Side Chains at the Interface of a Minibinder and a DUF4412 Protein

A tryptophan stands out among the residues of this binding site, set on a strand of the target, a DUF4412 domain-containing protein from Chitinophaga. Other strand residues and several loops complete the surface, which a 65-residue minibinder meets with its second and third helices. All structures and binding outcomes here are predicted, and none has been measured.

Target sequence: MMKRVTCLLIFSLFFLHGYSQAPVVKQGTTLKYIFSLHGQTVPIEFSVLHLTDTLVLGWKIRGLAGGTYIMVPAALQHAVKMNFIQPSPDVAINLKDDETFMIISTDAFRKLEKEHAFVYDNTVYNLKEREGNMLHVTAKDETTEWWILNNPDFPLVCRIKGSPFGIDCSLNDVK

Starting binder sequence: PPLTEAEEAEIRAETALMTEDELLYEIFMTSMRLQSGGLTPLERAQAYRYMDLVEEAIAKKRAEQ

This is the structural model for those sequences.
């Protein structure tokens, strides 16, 4: 169907047209995700509350009260684990020095750029291809796939597919 | 069984009072608890059964729309 293909191309251009118009992620940016959890589609909004040497992400579900994740400078530089700690409303959760949430560390991103591979959660991820403004990586056993924003200042995990923990998601909008 | 008949009835009564957004919140929170680890096999089974009951409530809310 020509109109359906055109709509997909336009939608894809907002995410994949990124070679010339990659989304700018800065303090105040809102990241709208769709999570696939236990057979449900759950829209989740993350807000970049602070982006200094520390990253603070607020979260909420369709206007319900949420909490925050705090990523310390050591984690943003050196982390090797993606941790989905249970969020708590009105609580700031300090992730450990070796953990990030929805972003990979600078060290991991540099390895991805230079070596086309990196290790996260004791799992080797290999670069499969460059897809617009994203780097498509697959776990060595090819079950889990991530799409990582090709932005060295904010290597956001834009999509997860085939997660062994049942947490699949896609970035749907940036505003 | 992970939950008794009485526990399931209580959960159904509580979830019947929730909005769809609150039920989706419960799915998200429980999924993250399962991912974070630290649950015994029984607690994991209870969490999965809880999500089944929350999903049942979501379907009822959507049928009312």
């Amino acid at each position: 169907m020509m109109k359906r293909v055109t709509c997909l191309l336009i939608f894809s251009l907002f995410f994949l047209h990124g070679y010339s118009q990659a989304p700018v992620v800065k303090q105040g940016t809102t990241l709208k995700y769709i999570f696939s959890l236990h057979g449900q589609t759950v829209p989740i909004e993350f807000s970049v509350l602070h982006l200094t040497d520390t990253l603070v992400l607020g979260w909420k579900i369709r206007g319900l009260a949420g909490g925050t994740y705090i990523m310390v400078p050591a984690a943003l530089q050196h982390a090797v684990k993606m941790n989905f700690i249970q969020p708590s409303p009105d609580v700031a959760i300090n992730l450990k020095d070796d953990e990030t949430f929805m972003i990979i560390s600078t060290d991991a991103f540099r390895k991805l750029e230079k070596e086309h591979a990196f290790v996260y959660d004791n799992t080797v991820y290999n670069l499969k291809e460059r897809e617009g403004n994203m780097l498509h990586v697959t776990a060595k056993d090819e079950t889990t796939e991530w799409w990582i924003l090709n932005n060295p200042d904010f290597p956001l995990v834009c999509r997860i597919k085939g997660s062994p923990f049942g947490i699949d998601c896609s970035l749907n909008d940036v505003k | 069984p992970p939950l008794t008949e009485a526990e399931e009835a209580e959960i159904r009564a509580e979830t019947a009072l929730m909005t769809e957004d609150e039920l989706l919140y419960e799915i998200f929170m429980t999924s993250m608890r399962l991912q974070s680890g630290g649950l015994t096999p029984l607690e994991r089974a209870q969490a999965y059964r809880y999500m089944d009951l929350v999903e049942e409530a979501i379907a009822k809310k959507r049928a009312e729309q």

Each mutant carries one change to the binder and is compared with the working design, meaning the best version so far.

What happens when Glu55Asn puts a shorter, neutral side chain on helix 3?

Result: The change is predicted to be strongly advantageous, and it enters the working design. Glutamate rests against target His38 and Gln40, whereas asparagine hydrogen-bonds to the His38 backbone and to Gln40, which it still lies against. The shorter side chain probably fits better beside this loop.

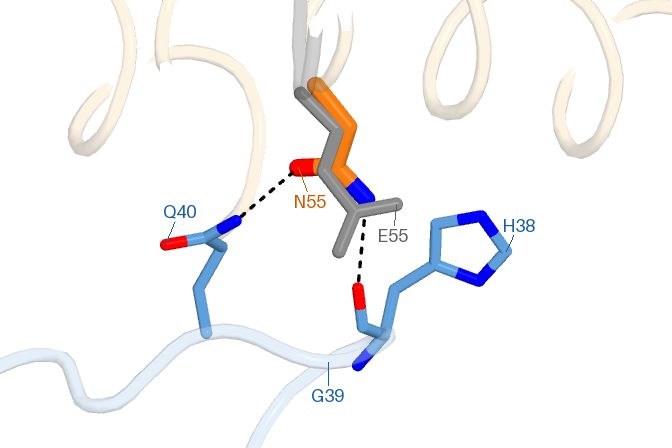
Glu55Asn is shown with the old side chain in gray, the new one in orange, and target His38, Gly39 and Gln40 in blue. These views use one predicted model apiece and draw its polar contacts as dashes; only those that persist from model to model count as bonds in the text.

How does Ile27Thr fare on helix 2?

Result: This mutant is predicted to be damaging and is set aside. Isoleucine touches target Leu37 and Gln40, but the smaller, more polar threonine reaches only Leu37, so it likely buries less nonpolar surface.

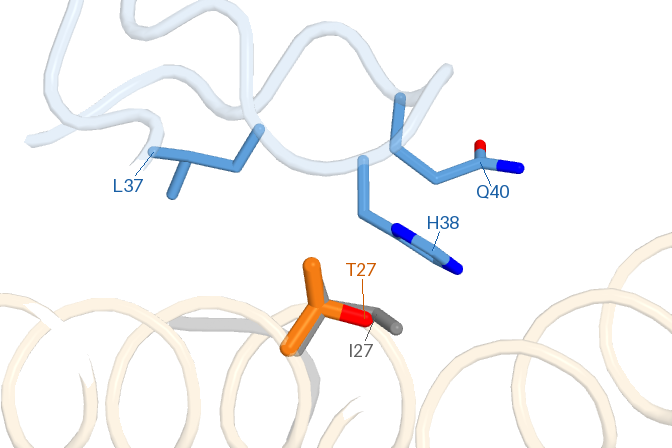
Ile27Thr appears beside target Leu37, His38 and Gln40.

What about Ile27Met at the same position?

Result: Methionine is also predicted to be damaging, so Ile27 stays. It trades the contacts with target Leu37 and Gln40 for contact with His38. Taken with threonine, this suggests that both the shape and the nonpolar character of isoleucine matter.

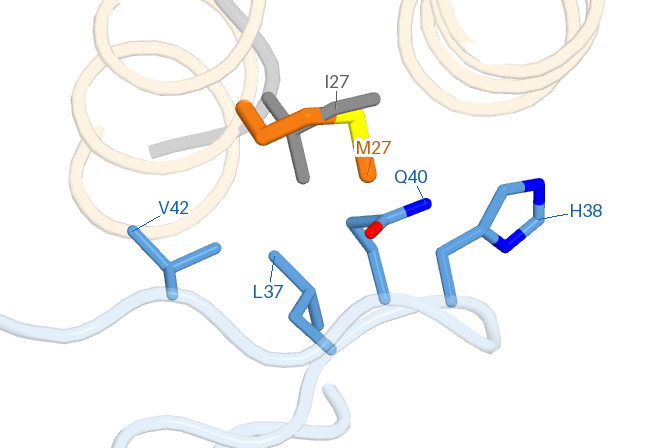
Ile27Met is drawn with target Leu37, His38, Gln40 and Val42.

What does Asp52His do on helix 3?

Result: The prediction is that it is severely damaging, and Asp52 remains. Aspartate hydrogen-bonds to target His38, while the new histidine makes no lasting contact with the target. A short carboxylate is a good hydrogen-bond acceptor and seems well placed for His38.

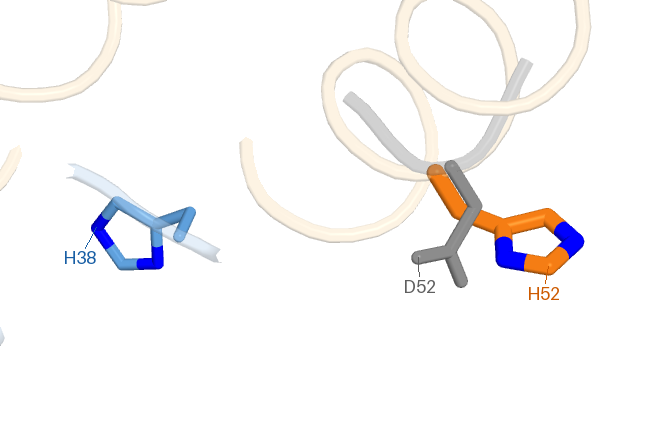
Asp52His is shown with target His38.

How does reversing a charge on helix 2 with Glu22Arg turn out?

Result: It is predicted to be tolerated, with no real difference, and the working design keeps Glu22. Glutamate only grazes target Leu64 and arginine finds no settled partner, so this position appears to contribute little.

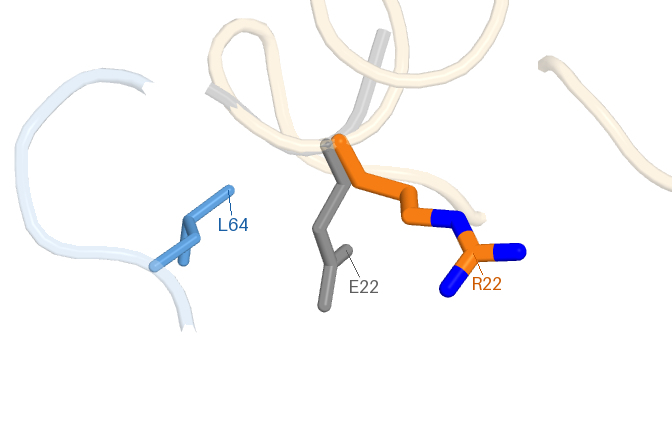
Glu22Arg is pictured with target Leu64.

What follows from Met32His, further along helix 2?

Result: Histidine here is predicted to be damaging and is not kept. Methionine nestles among target Phe84, Gln86, Pro87, Phe101 and Ile167. Histidine picks up Phe35 but loses Pro87 and Phe101, and its polar ring may be a poor match for this largely hydrophobic pocket.

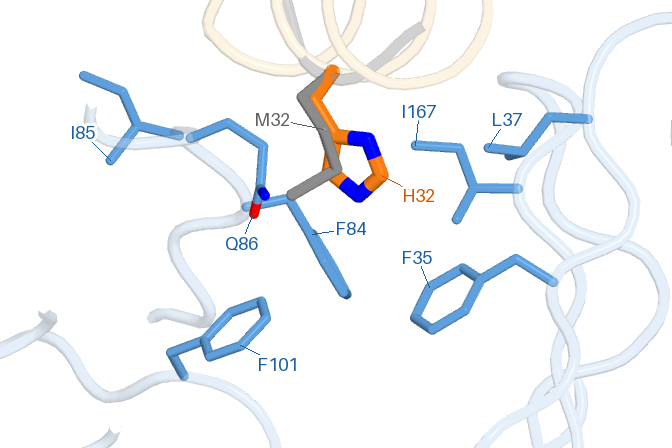
Met32His is shown among target Phe35, Phe84, Gln86, Phe101 and Ile167.

How does Met51Leu, a swap of nonpolar residues on helix 3, compare?

Result: The swap is predicted to be damaging, leaving Met51 in place. Both side chains lean on target His38, so the contacts do not explain the difference.

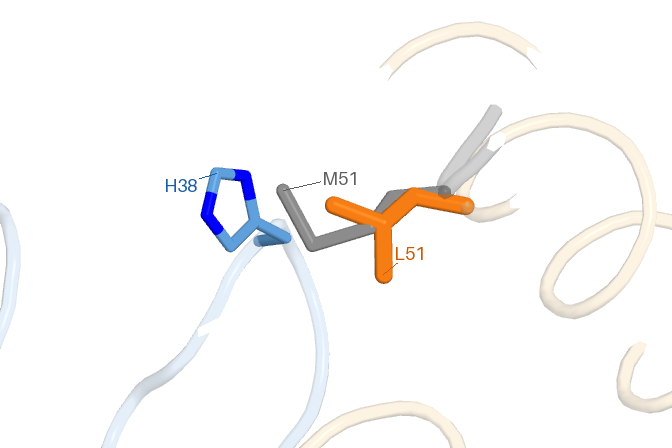
Met51Leu appears next to target His38.

What is the effect of Met32Ala?

Result: A damaging effect is predicted, and methionine is retained. Alanine keeps contact with target Gln86 but not with Phe84, Pro87, Phe101 or Ile167, presumably leaving the pocket underfilled. Binder Tyr25 also loses touch with target Leu64.

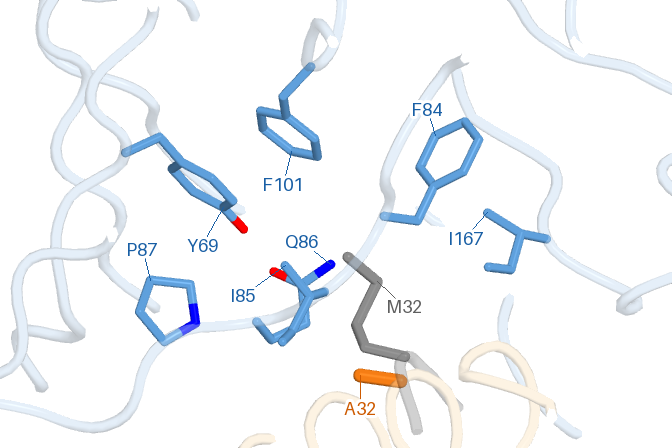
Met32Ala is drawn with target Phe84, Gln86, Pro87, Phe101 and Ile167.

What happens when Ser31Ile adds nonpolar bulk to helix 2?

Result: This change is predicted to be damaging, so Ser31 stays. Isoleucine keeps serine's contact with target Leu37 and adds Ile167, but binder Ile27 parts from target Gln40. The branched side chain may disturb how the helix sits, at a cost that outweighs the new contact.

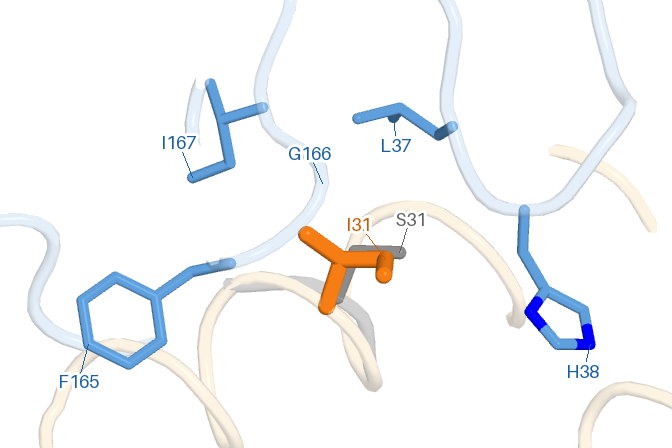
Ser31Ile is shown near target Leu37, His38, Phe165 and Ile167.

What does lengthening the amide with Asn55Gln do?

Result: Glutamine is predicted to be highly damaging, and Asn55 is kept. The hydrogen bonds to the target's His38 backbone and Gln40 give way to glancing contact with His38, Gly39 and Gln40. Glutamine is about as long as the original glutamate, which points to length as the trouble with both.

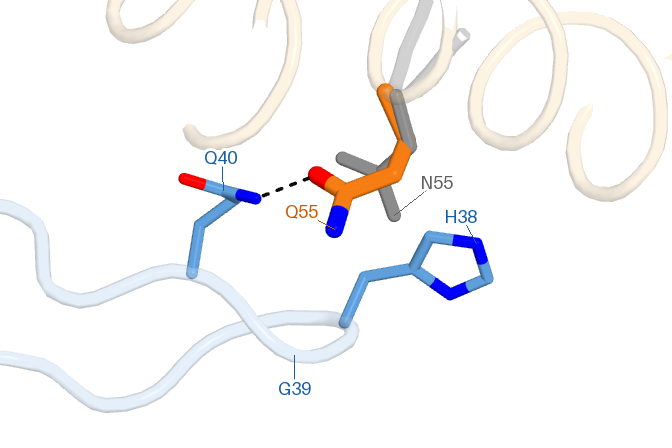
Asn55Gln appears with target His38, Gly39 and Gln40.

How does Gln35Ala fare on helix 2?

Result: This mutant is predicted to be advantageous and becomes the working design. Alanine meets target Phe84, Phe165 and Ile167, just as glutamine does, and binder Met32 gains contact with target Phe35. A methyl group plausibly suits this hydrophobic patch better than a larger polar amide.

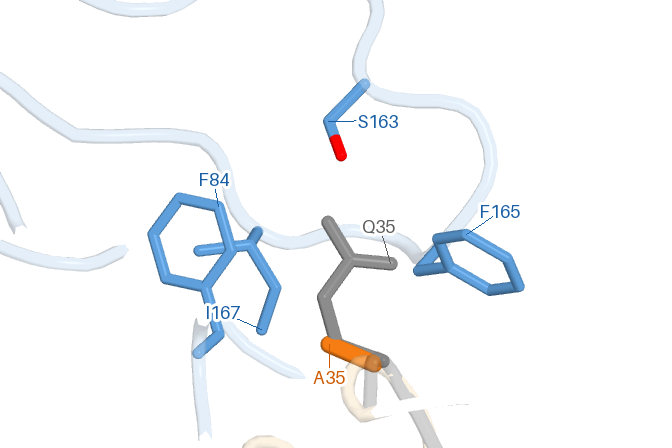
Gln35Ala is pictured with target Phe84, Ser163, Phe165 and Ile167.

With Ala35 in place, what does Met51Leu do?

Result: Once again it is predicted to be damaging, and Met51 stays. Leucine preserves the contact with target His38, which binder Tyr48 now also touches. Binder Met32 gains target Phe101 but loses Phe35 and Ile167, and binder Asp21 loses target Leu64. These shifts may reflect an altered seating of the binder, though they give no clear cause.

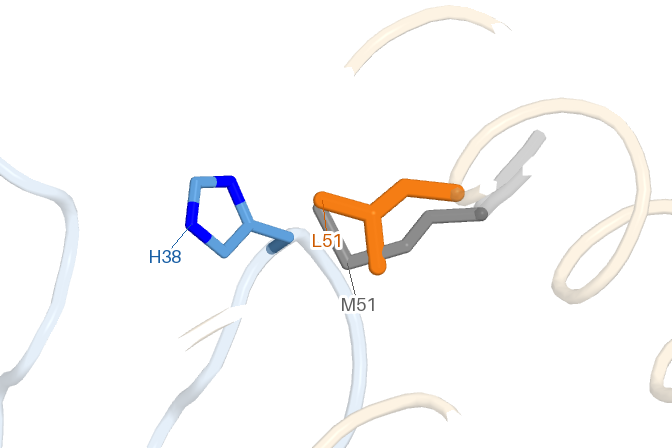
Met51Leu is drawn alongside target His38.

What comes of enlarging an aromatic ring on helix 2 with Tyr25Trp?

Result: Tryptophan is predicted to be severely damaging and is dropped. Either ring lies against target Trp59, Ile61 and Pro89, but the surroundings differ. Although binder Tyr48 gains target His38, binder Met29, Met32 and Asn55 lose their packing against target Trp59, Gln86 and Gln40, respectively. The larger ring may wedge other parts of the interface apart.

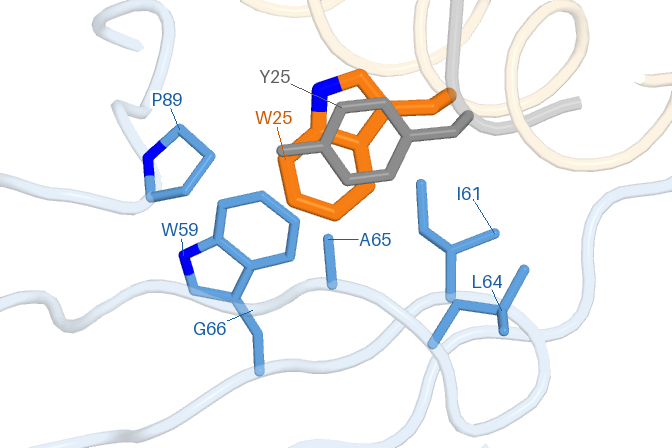
Tyr25Trp is shown with target Trp59, Ile61, Leu64 and Pro89.

What about Met29Ala, one helical turn away?

Result: The change is predicted to be advantageous and is carried forward. Alanine gives up target Trp59 while keeping Gln86 and Pro87. Binder Tyr25 now hydrogen-bonds to the backbone of target Pro87, and binder Phe28 settles against that proline, although binder Met32 loses target Phe35 and Gln86. Removing bulk seems to let the neighboring aromatic residues engage this loop more closely.

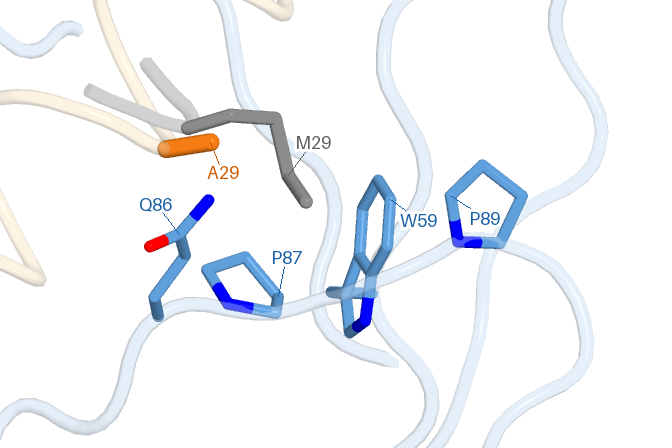
Met29Ala appears among target Trp59, Gln86, Pro87 and Pro89.

How does Asn55Thr compare with the working design?

Result: Threonine is predicted to be tolerated, performing about equally, so Asn55 remains. It only brushes target His38 and Gln40 and lacks asparagine's hydrogen bonds, while a backbone hydrogen bond appears between binder Asp52 and target His38. That bond may compensate, but the variants at position 55 together suggest that being short matters more than making any particular bond.

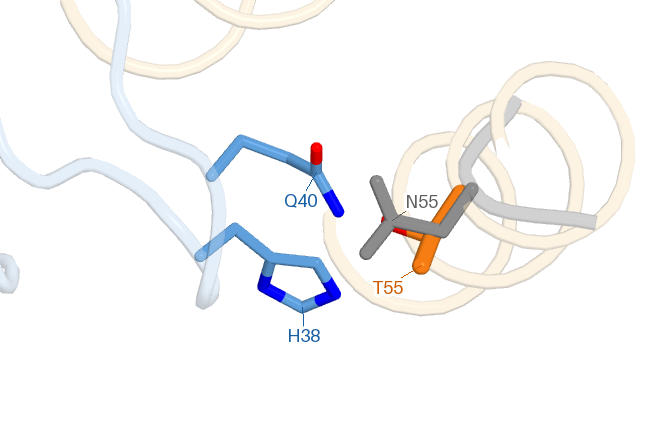
Asn55Thr is pictured beside target His38 and Gln40.

What happens with Met32Tyr?

Result: This change is predicted to be tolerated, with no clear gain or loss, and Met32 stays. Tyrosine keeps target Phe84, Pro87 and Ile167 and adds Phe101. Elsewhere, binder Asp21 hydrogen-bonds to the backbone of target Gly63, binder Tyr48 meets target His38, and binder Ala35 loses target Ile167. Unlike histidine or alanine, tyrosine probably offers enough nonpolar surface to fill the pocket.

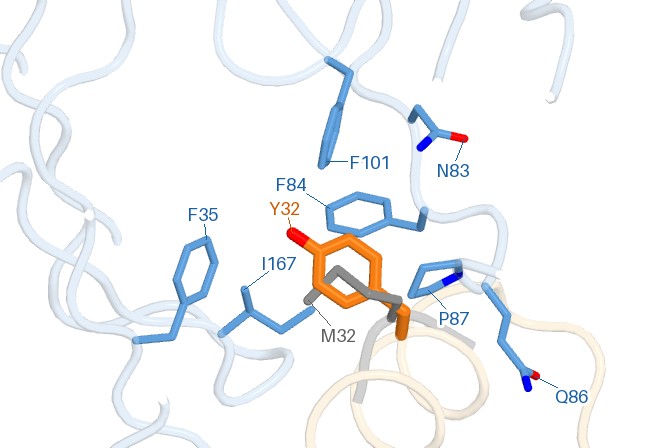
Met32Tyr is drawn with target Phe35, Phe84, Pro87, Phe101 and Ile167.

The best design overall combines Glu55Asn, Gln35Ala and Met29Ala. It is predicted to bind far better than the starting design, and its interface is modelled with confidence.

Final binder sequence: PPLTEAEEAEIRAETALMTEDELLYEIFATSMRLASGGLTPLERAQAYRYMDLVNEAIAKKRAEQ

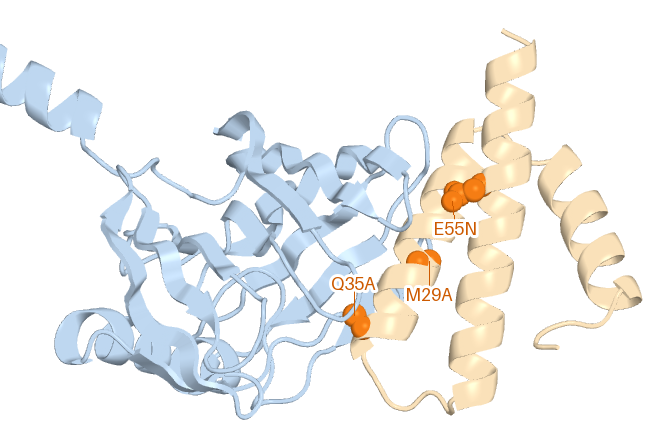
The whole final complex is shown with the target in pale blue, the binder in pale orange, and the side chains that differ from the start as orange spheres.

The predictions favor a binder whose helix 2 covers the target's hydrophobic surface with a mix of large and small side chains. Tyr25 and Phe28 supply aromatic rings around target Trp59, Ile61 and Pro87, and Ile27 fits against target Leu37 and Gln40. Position 32 needs a large, mostly nonpolar residue such as methionine or tyrosine. Small residues do better in between, with alanine at 29 and 35 and serine at 31. Binder Glu20 and Asp21 form modelled salt bridges with target Arg62, though these positions, like Phe28, are untested.

On helix 3, the predictions favor Met51 and a hydrogen-bonding Asp52 beside target His38, along with a short polar residue at 55, either asparagine or threonine, facing target His38 and Gln40. They argue against long side chains at 55, histidine at 52, leucine at 51, tryptophan at 25, threonine or methionine at 27, isoleucine at 31, and alanine or histidine at 32.